Mutating a minibinder against aminopyrimidine aminohydrolase

The target is aminopyrimidine aminohydrolase from Chloroflexota.

Target sequence: MMDNFSNFLRQENSVLWNLANSEHPFVKGLGDGSLSLDKFQYYLKQDYIFLFDYCKVLAIAASKSDSESMMSKWVTLLDETLNSEMDLHRNFCKDFGISEEELENTNAVSSTRDYTNFLLKNAENNSIESIAISLLPCQWGYSEIGKELFKKSSLNPDTFHYKWIESYNSQEYQEVTDWLITFVNSIGKNIDKDNVEILSELFKRGIEFEIDFWESAWLLKKN

Starting binder: MLSSRVIFLVFVAAAAELFGIPEEEKEEYMSYYDEAENLKEAFEKFVRVVAGKVGDDELGKEMLKGIEGKSEEEVEEKLKEFIEAFEEEVKKRR

This is the structural model for those sequences.
Amino acid sequence: MMDNFSNFLRQENSVLWNLANSEHPFVKGLGDGSLSLDKFQYYLKQDYIFLFDYCKVLAIAASKSDSESMMSKWVTLLDETLNSEMDLHRNFCKDFGISEEELENTNAVSSTRDYTNFLLKNAENNSIESIAISLLPCQWGYSEIGKELFKKSSLNPDTFHYKWIESYNSQEYQEVTDWLITFVNSIGKNIDKDNVEILSELFKRGIEFEIDFWESAWLLKKN
Amino acid sequence: MLSSRVIFLVFVAAAAELFGIPEEEKEEYMSYYDEAENLKEAFEKFVRVVAGKVGDDELGKEMLKGIEGKSEEEVEEKLKEFIEAFEEEVKKRR
Repeated sequence: MMDNFSNFLRQENSVLWNLANSEHPFVKGLGDGSLSLDKFQYYLKQDYIFLFDYCKVLAIAASKSDSESMMSKWVTLLDETLNSEMDLHRNFCKDFGISEEELENTNAVSSTRDYTNFLLKNAENNSIESIAISLLPCQWGYSEIGKELFKKSSLNPDTFHYKWIESYNSQEYQEVTDWLITFVNSIGKNIDKDNVEILSELFKRGIEFEIDFWESAWLLKKN
Repeated sequence: MLSSRVIFLVFVAAAAELFGIPEEEKEEYMSYYDEAENLKEAFEKFVRVVAGKVGDDELGKEMLKGIEGKSEEEVEEKLKEFIEAFEEEVKKRR
């Protein structure tokens, strides 16, 4: 019985949320231009592999939709991810001289694999509502990073730091994110207490995976 | 699931939210793990510096006493307890 369930989830997990989306050194480095190229390239390759599985999760959500209009919304999010967001990564790699073969042959490190396994298992076994909750930390987190860093950005537009920030502050990314937030808020209108706890824990785990994803890139972890 | 380094980062973030630590200082404190030999040393440095700044030396002494003589694993568990306590206090202030 919550009118703003997404805000409740974020506030219940505010320490982890702020670490993932504002305070982690990787995120700070994007915003102030100090993030080194090797850490950014590591992240790009891992994120590309992650996004392919993210697309599989979105396809599962589309297949679980009860109406044409709901299915269309999930397909719109899938299209943005598969064709716009993943194209951004390909274009970064092209600018860095990373071949499409190298990008596609990237092996997932443990943080990436654990995260995609979490998302895929939830999508396969649970409801469309659980899928939406599991995706929200990533989708909403990147939207918030893009918006907040763009507001305070004094970066040279030619830098990869600026280009990354600009892309996640885009109207296209914001619109699909806003839809997912709206869908999550609709879950709260009829939710009972036991499901609030279950979905809040699911949301929290998603944030922890986001933190570990940044952490692996920051440390250039090999496994 | 979380590494010792991430546990330290979460602890600093929780403390910062509870005590209103500025962003510039938070960034410095989060780097303490990389300068330390272990989690215990990073924690001790943070507590000594922050207790002085917030003017609560008694809390600092109690937190340091809470990890005295403990193994690395026991320090991790203690920090998780502090994180939970700080998160609960932040929620109460809403």

All structures and binding effects described here are predicted by computation, and none has been measured.

The first mutant, M1S with V10I, is computed to be favorable. At the binder's N-terminus, serine gives up methionine's contact with target F209. In helix 1, isoleucine rests against target L16 and L19, as valine did, and its extra carbon may fill that hydrophobic patch better, though neither mutation is tested alone. This becomes the parent, the design on which further mutations are made.

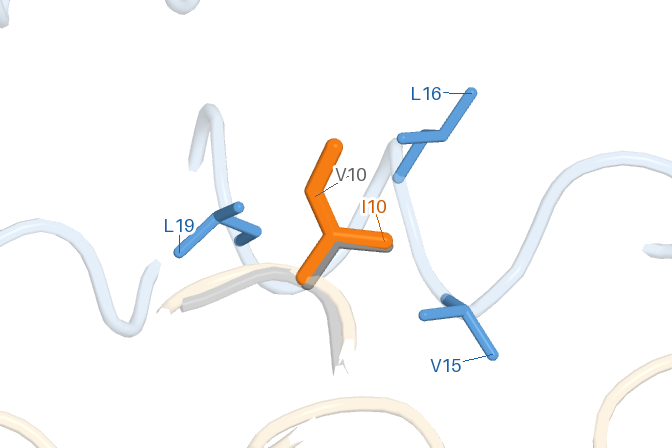
V10I near target V15, L16 and L19, with the old side chain gray, the new one orange and target residues blue. In every panel, a dashed line is a polar contact in that particular model; a bond that most other predictions lack is treated as absent in the text.

E23W with E87K is computed to be strongly unfavorable. Binder E23, in helix 2, had a salt bridge to target K28 but sat near the target's own E23. Tryptophan loses the bridge, lies against target L19 and E23, and hydrogen-bonds to the latter. In helix 5, K87 still meets target V15 but brings a positive charge near target K204. Bulk or repulsion could explain why the binder shifts and its I10 leaves target L19.

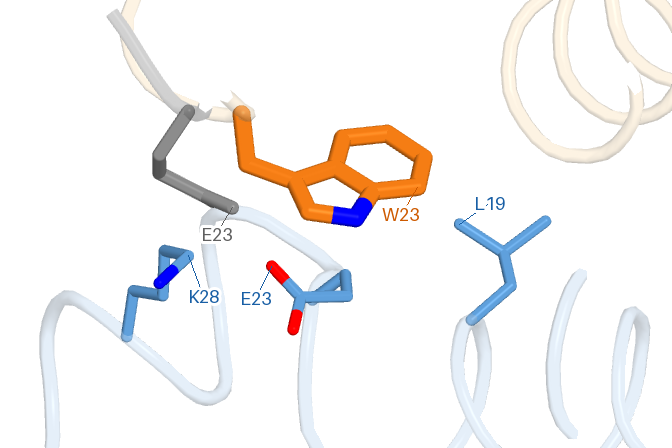
E23W with target L19, E23 and K28, the old binder overlaid on the new pose.

For L9Y with E17A, both in helix 1, the computed effect is very unfavorable. Tyrosine keeps leucine's contact with target L19 and adds P25, while alanine cannot make glutamate's hydrogen bond to target S14. The binder's salt bridge to target K28 also disappears, so several losses may contribute.

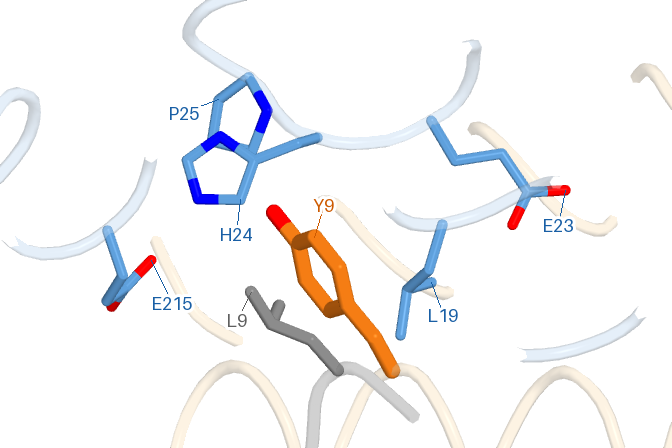
L9Y among target L19, E23, H24, P25 and E215.

R5W with E27Q also comes out strongly unfavorable in the computation. Binder R5, in helix 1, lay along target E215 and L219 and formed a salt bridge with E215. Tryptophan touches both and reaches target K221, but has no charge to pair. In helix 2, Q27 removes a like-charge approach to target D32 and hydrogen-bonds to the backbone of target E23. Even so, the binder moves, and its L9 and I10 come off target L19.

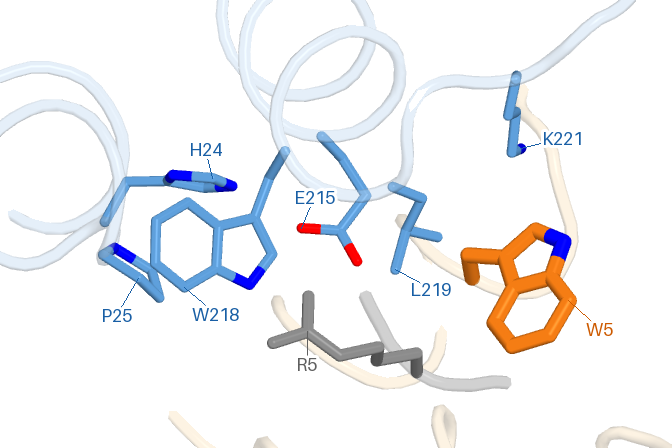
R5W beside target H24, P25, E215, W218, L219 and K221.

Pairing L9Y with I10K is computed to be highly unfavorable. In a shifted pose, Y9 touches target V15 and L19. K10 keeps target L16, loses L19 and gains a salt bridge to target E208, at the price of approaching target K204. A charge is probably a poor substitute for isoleucine on this greasy patch, although tyrosine may share the blame.

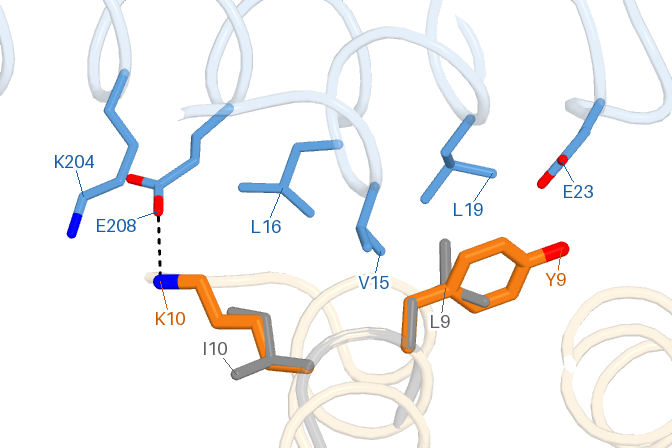
I10K and L9Y with target V15, L16, L19, E23, K204 and E208, the old binder overlaid on the new pose.

L9F with E87D is computed to be about neutral, so the parent stays. Phenylalanine reaches target L19 and P25, while the shorter D87 only grazes target V15. A ring therefore seems tolerable at binder position 9. The bonds to target S14 and K28 vanish here too, so their loss alone probably doesn't explain the L9Y/E17A result.

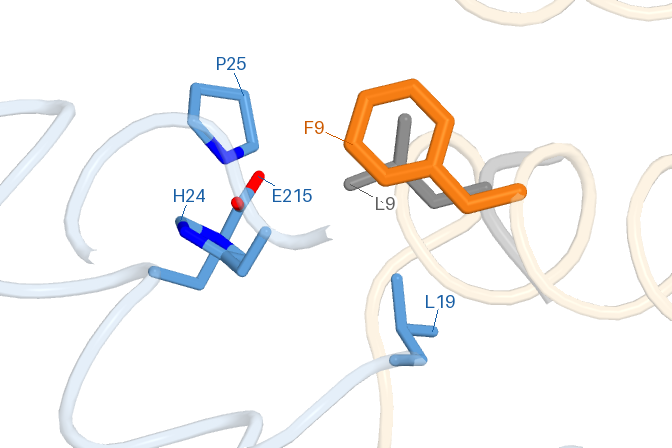
L9F near target L19, H24, P25 and E215.

The computed effect of L9I with E17K is strongly unfavorable. Isoleucine retains target L19, but lysine drops the hydrogen bond to target S14 and only brushes target N18. Binder K26 and M30 also lose touch with target E23. Both mutants replacing binder E17 fare badly, which suggests that glutamate suits this polar spot, but both also alter position 9.

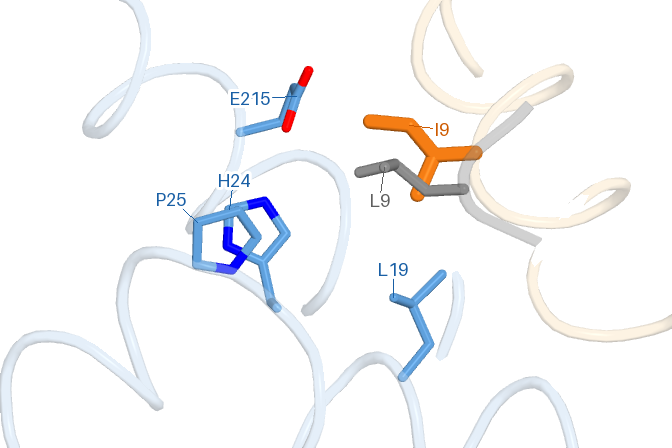
L9I near target L19, H24, P25 and E215.

A14N with E23L is computed to be unfavorable. In helix 1, asparagine touches target V15 just as alanine did. Leucine sits against target E23 without the repulsion, but forfeits the salt bridge to target K28. Binder L9 and I10 both lose target L19, perhaps because a larger, polar residue at position 14 disturbs how the helix sits.

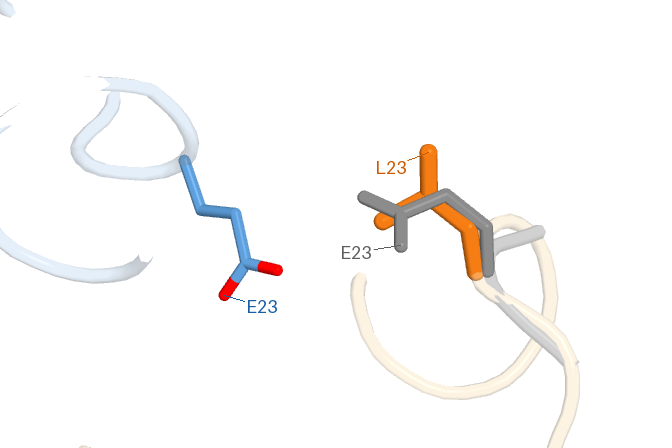
E23L beside target E23, the old binder overlaid on the new pose.

Combining R5I and E23F is computed to be very unfavorable. Isoleucine still meets target E215 and L219, and phenylalanine lies against target E23 and K28, but both salt bridges are gone. Binder L9 and I10 again leave target L19. As with R5W, this suggests that hydrophobic contact alone doesn't replace the arginine.

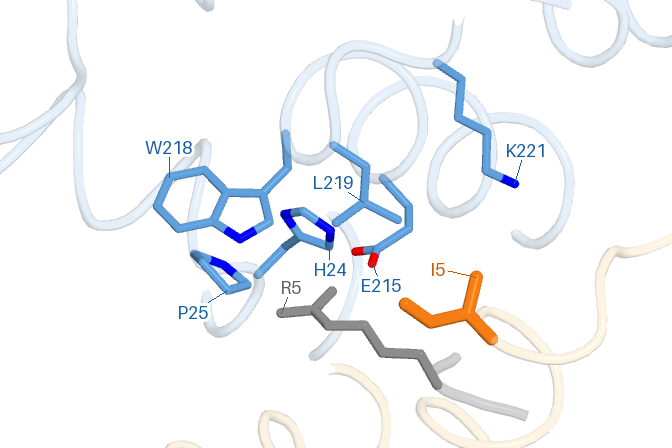
R5I among target H24, P25, E215, W218, L219 and K221.

S3A with K91Q is computed to be strongly unfavorable, and the complex cannot be modelled reliably. In the parent, S3 in the N-terminal loop skims target E215, and K91 in helix 5 forms a salt bridge with target E12. With no trustworthy structure, the contacts can't say which change matters.

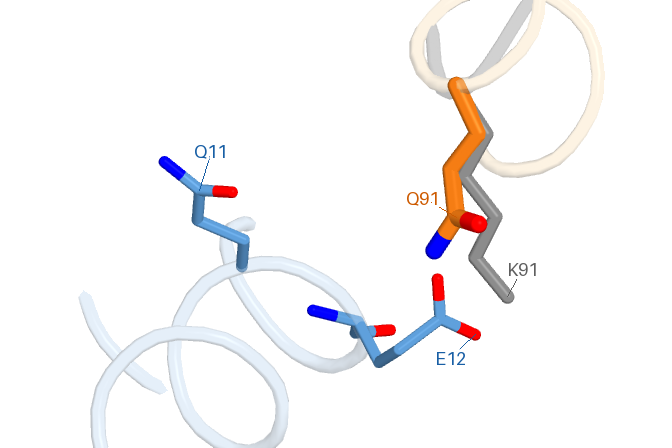
K91Q near target Q11 and E12, the mutant overlaid on the parent's pose.

For A14I with K26H, the computed outcome is unfavorable. Isoleucine adds no partner beyond target V15, and binder E87 loses its contact with that valine, possibly through crowding. In helix 2, histidine replaces lysine's salt bridge to target E23 with a hydrogen bond. The bonds to target S14 and K28 are lost as well.

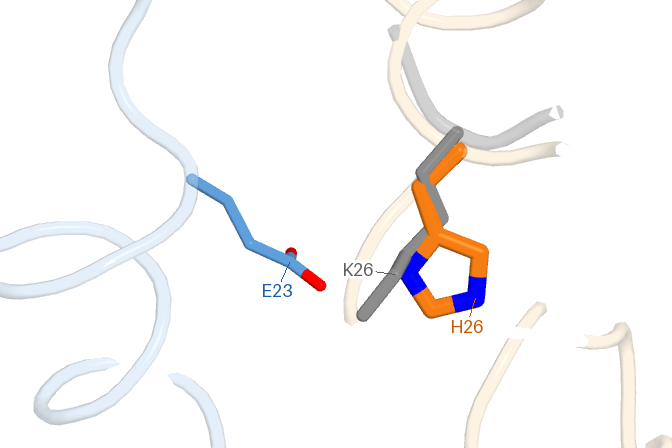
K26H beside target E23.

V90I on its own is computed to be favorable and becomes the parent. In helix 5, valine sat at the very edge of target S14, and isoleucine lightly touches both S14 and V15. The gain belongs to this mutation, and may come from snugger packing at the rim, though such faint contacts don't fully explain it.

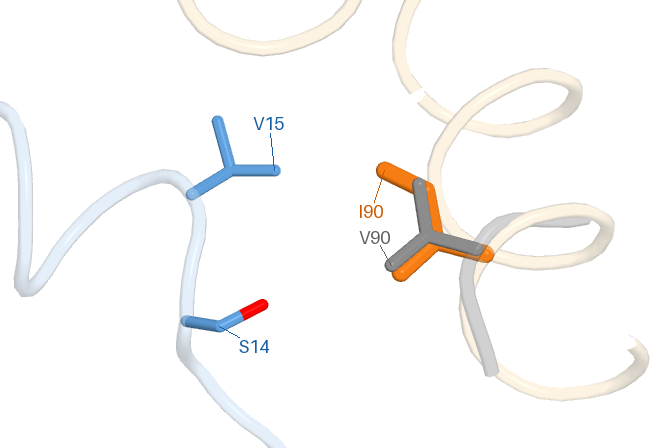
V90I next to target S14 and V15.

K26M with K91L is computed to be favorable, and both mutations are carried forward. Each gives up a salt bridge while keeping contact with the same glutamate, M26 with target E23 and L91 with target E12. Binder E17 also gains a hydrogen bond to the backbone of target V15. Exposed salt bridges often contribute little, so nonpolar contact along these side chains may be worth more. The loss of the E12 bridge is thus unlikely to explain the S3A/K91Q result by itself.

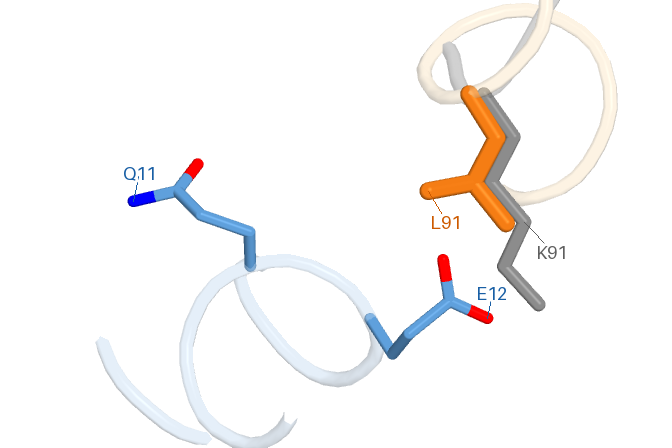
K91L near target Q11 and E12.

E27S is computed to make essentially no difference and is not kept. Serine removes the negative charge near target D32 and makes only glancing contact with target K28, which now hydrogen-bonds to the backbone of binder E23. The repulsion apparently costs little.

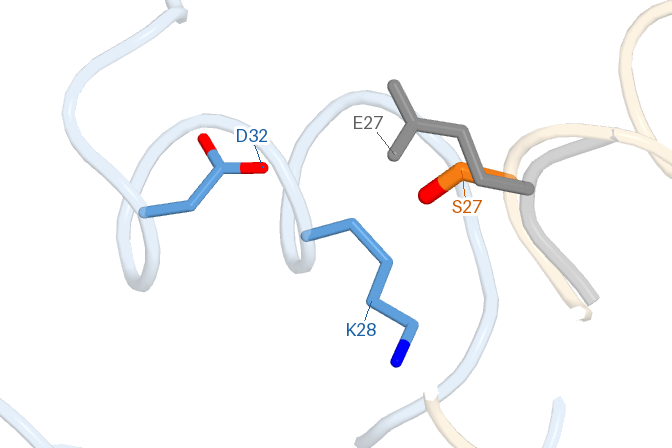
E27S with target K28 and D32.

A14L with R94Q is computed to be heavily unfavorable. Leucine reaches target L16 as well as V15, but binder L9 and I10 lose target L19. At the binder's C-terminus, R94 had hydrogen-bonded to target S14 and to both the side chain and backbone of target Q11, whereas glutamine scarcely reaches Q11. Crowding at position 14 and the lost bonds are both plausible causes.

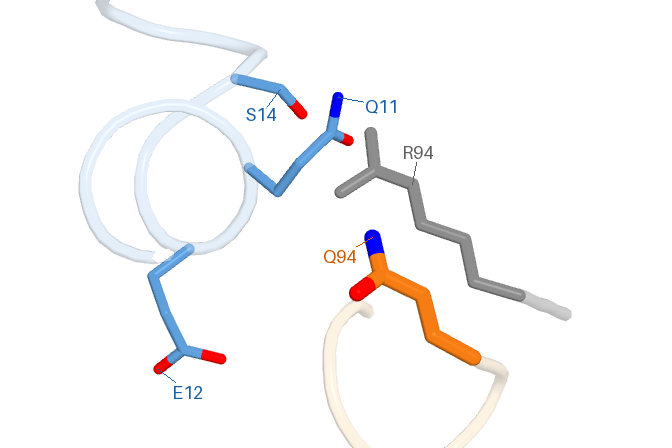
R94Q near target Q11, E12 and S14.

With V6L and E23A, the computed effect is roughly neutral, and the parent is retained. In helix 1, leucine contacts target E215 as valine did. Binder E23, which in this parent pairs with target K152, loses that salt bridge, and alanine just grazes target K28. The charge seems dispensable, so the earlier mutants at this position may have suffered from bulk or from their accompanying mutations.

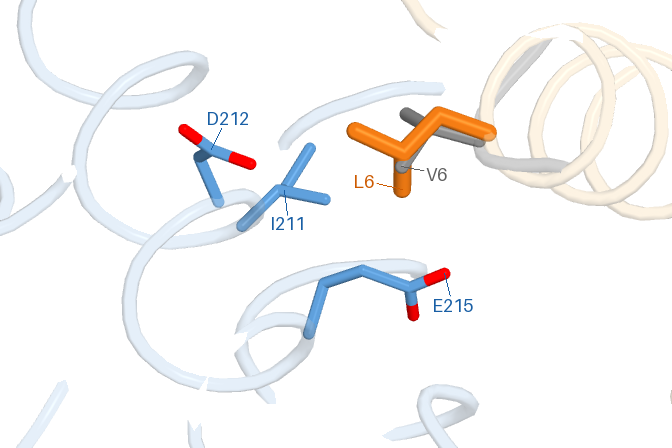
V6L beside target I211, D212 and E215.

The best design overall carries M1S, V10I, K26M, V90I and K91L. It is computed to be far more favorable than the start, with a confidently predicted interface.

Final binder: SLSSRVIFLIFVAAAAELFGIPEEEMEEYMSYYDEAENLKEAFEKFVRVVAGKVGDDELGKEMLKGIEGKSEEEVEEKLKEFIEAFEEEILKRR

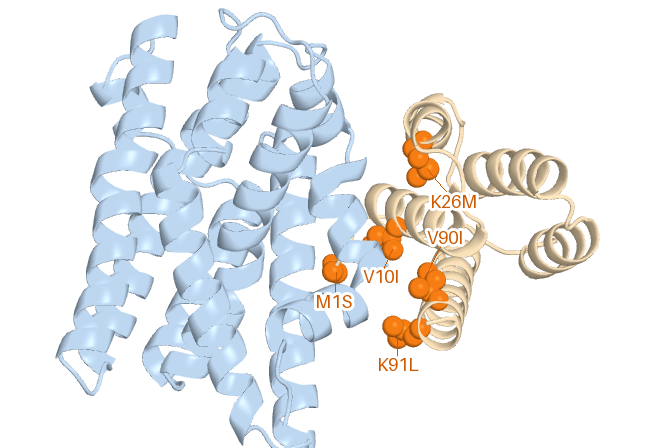
The final complex, with the target pale blue, the binder pale orange and side chains that differ from the start as orange spheres.

The predictions favor a binder that covers target V15, L16 and L19 with nonpolar side chains: leucine at position 9 (phenylalanine seems tolerated), isoleucine at 10, a small alanine at 14 and methionine at 30. Many unfavorable mutants lose contact with target L19. Around that patch, they favor binder R5 pairing with target E215, E17 hydrogen-bonding to target S14, N18 and the V15 backbone, and R94 reaching target Q11 and S14. At the rim, they favor hydrophobic binder residues M26, I90 and L91, while positions 6 and 27 appear forgiving.

The predictions argue against a lysine at binder position 10, tyrosine at 9, anything larger than alanine at 14, bulky hydrophobics at 23, and replacing R5, E17 or R94. Most of this evidence comes from paired mutations, so the preference at any one position remains an inference.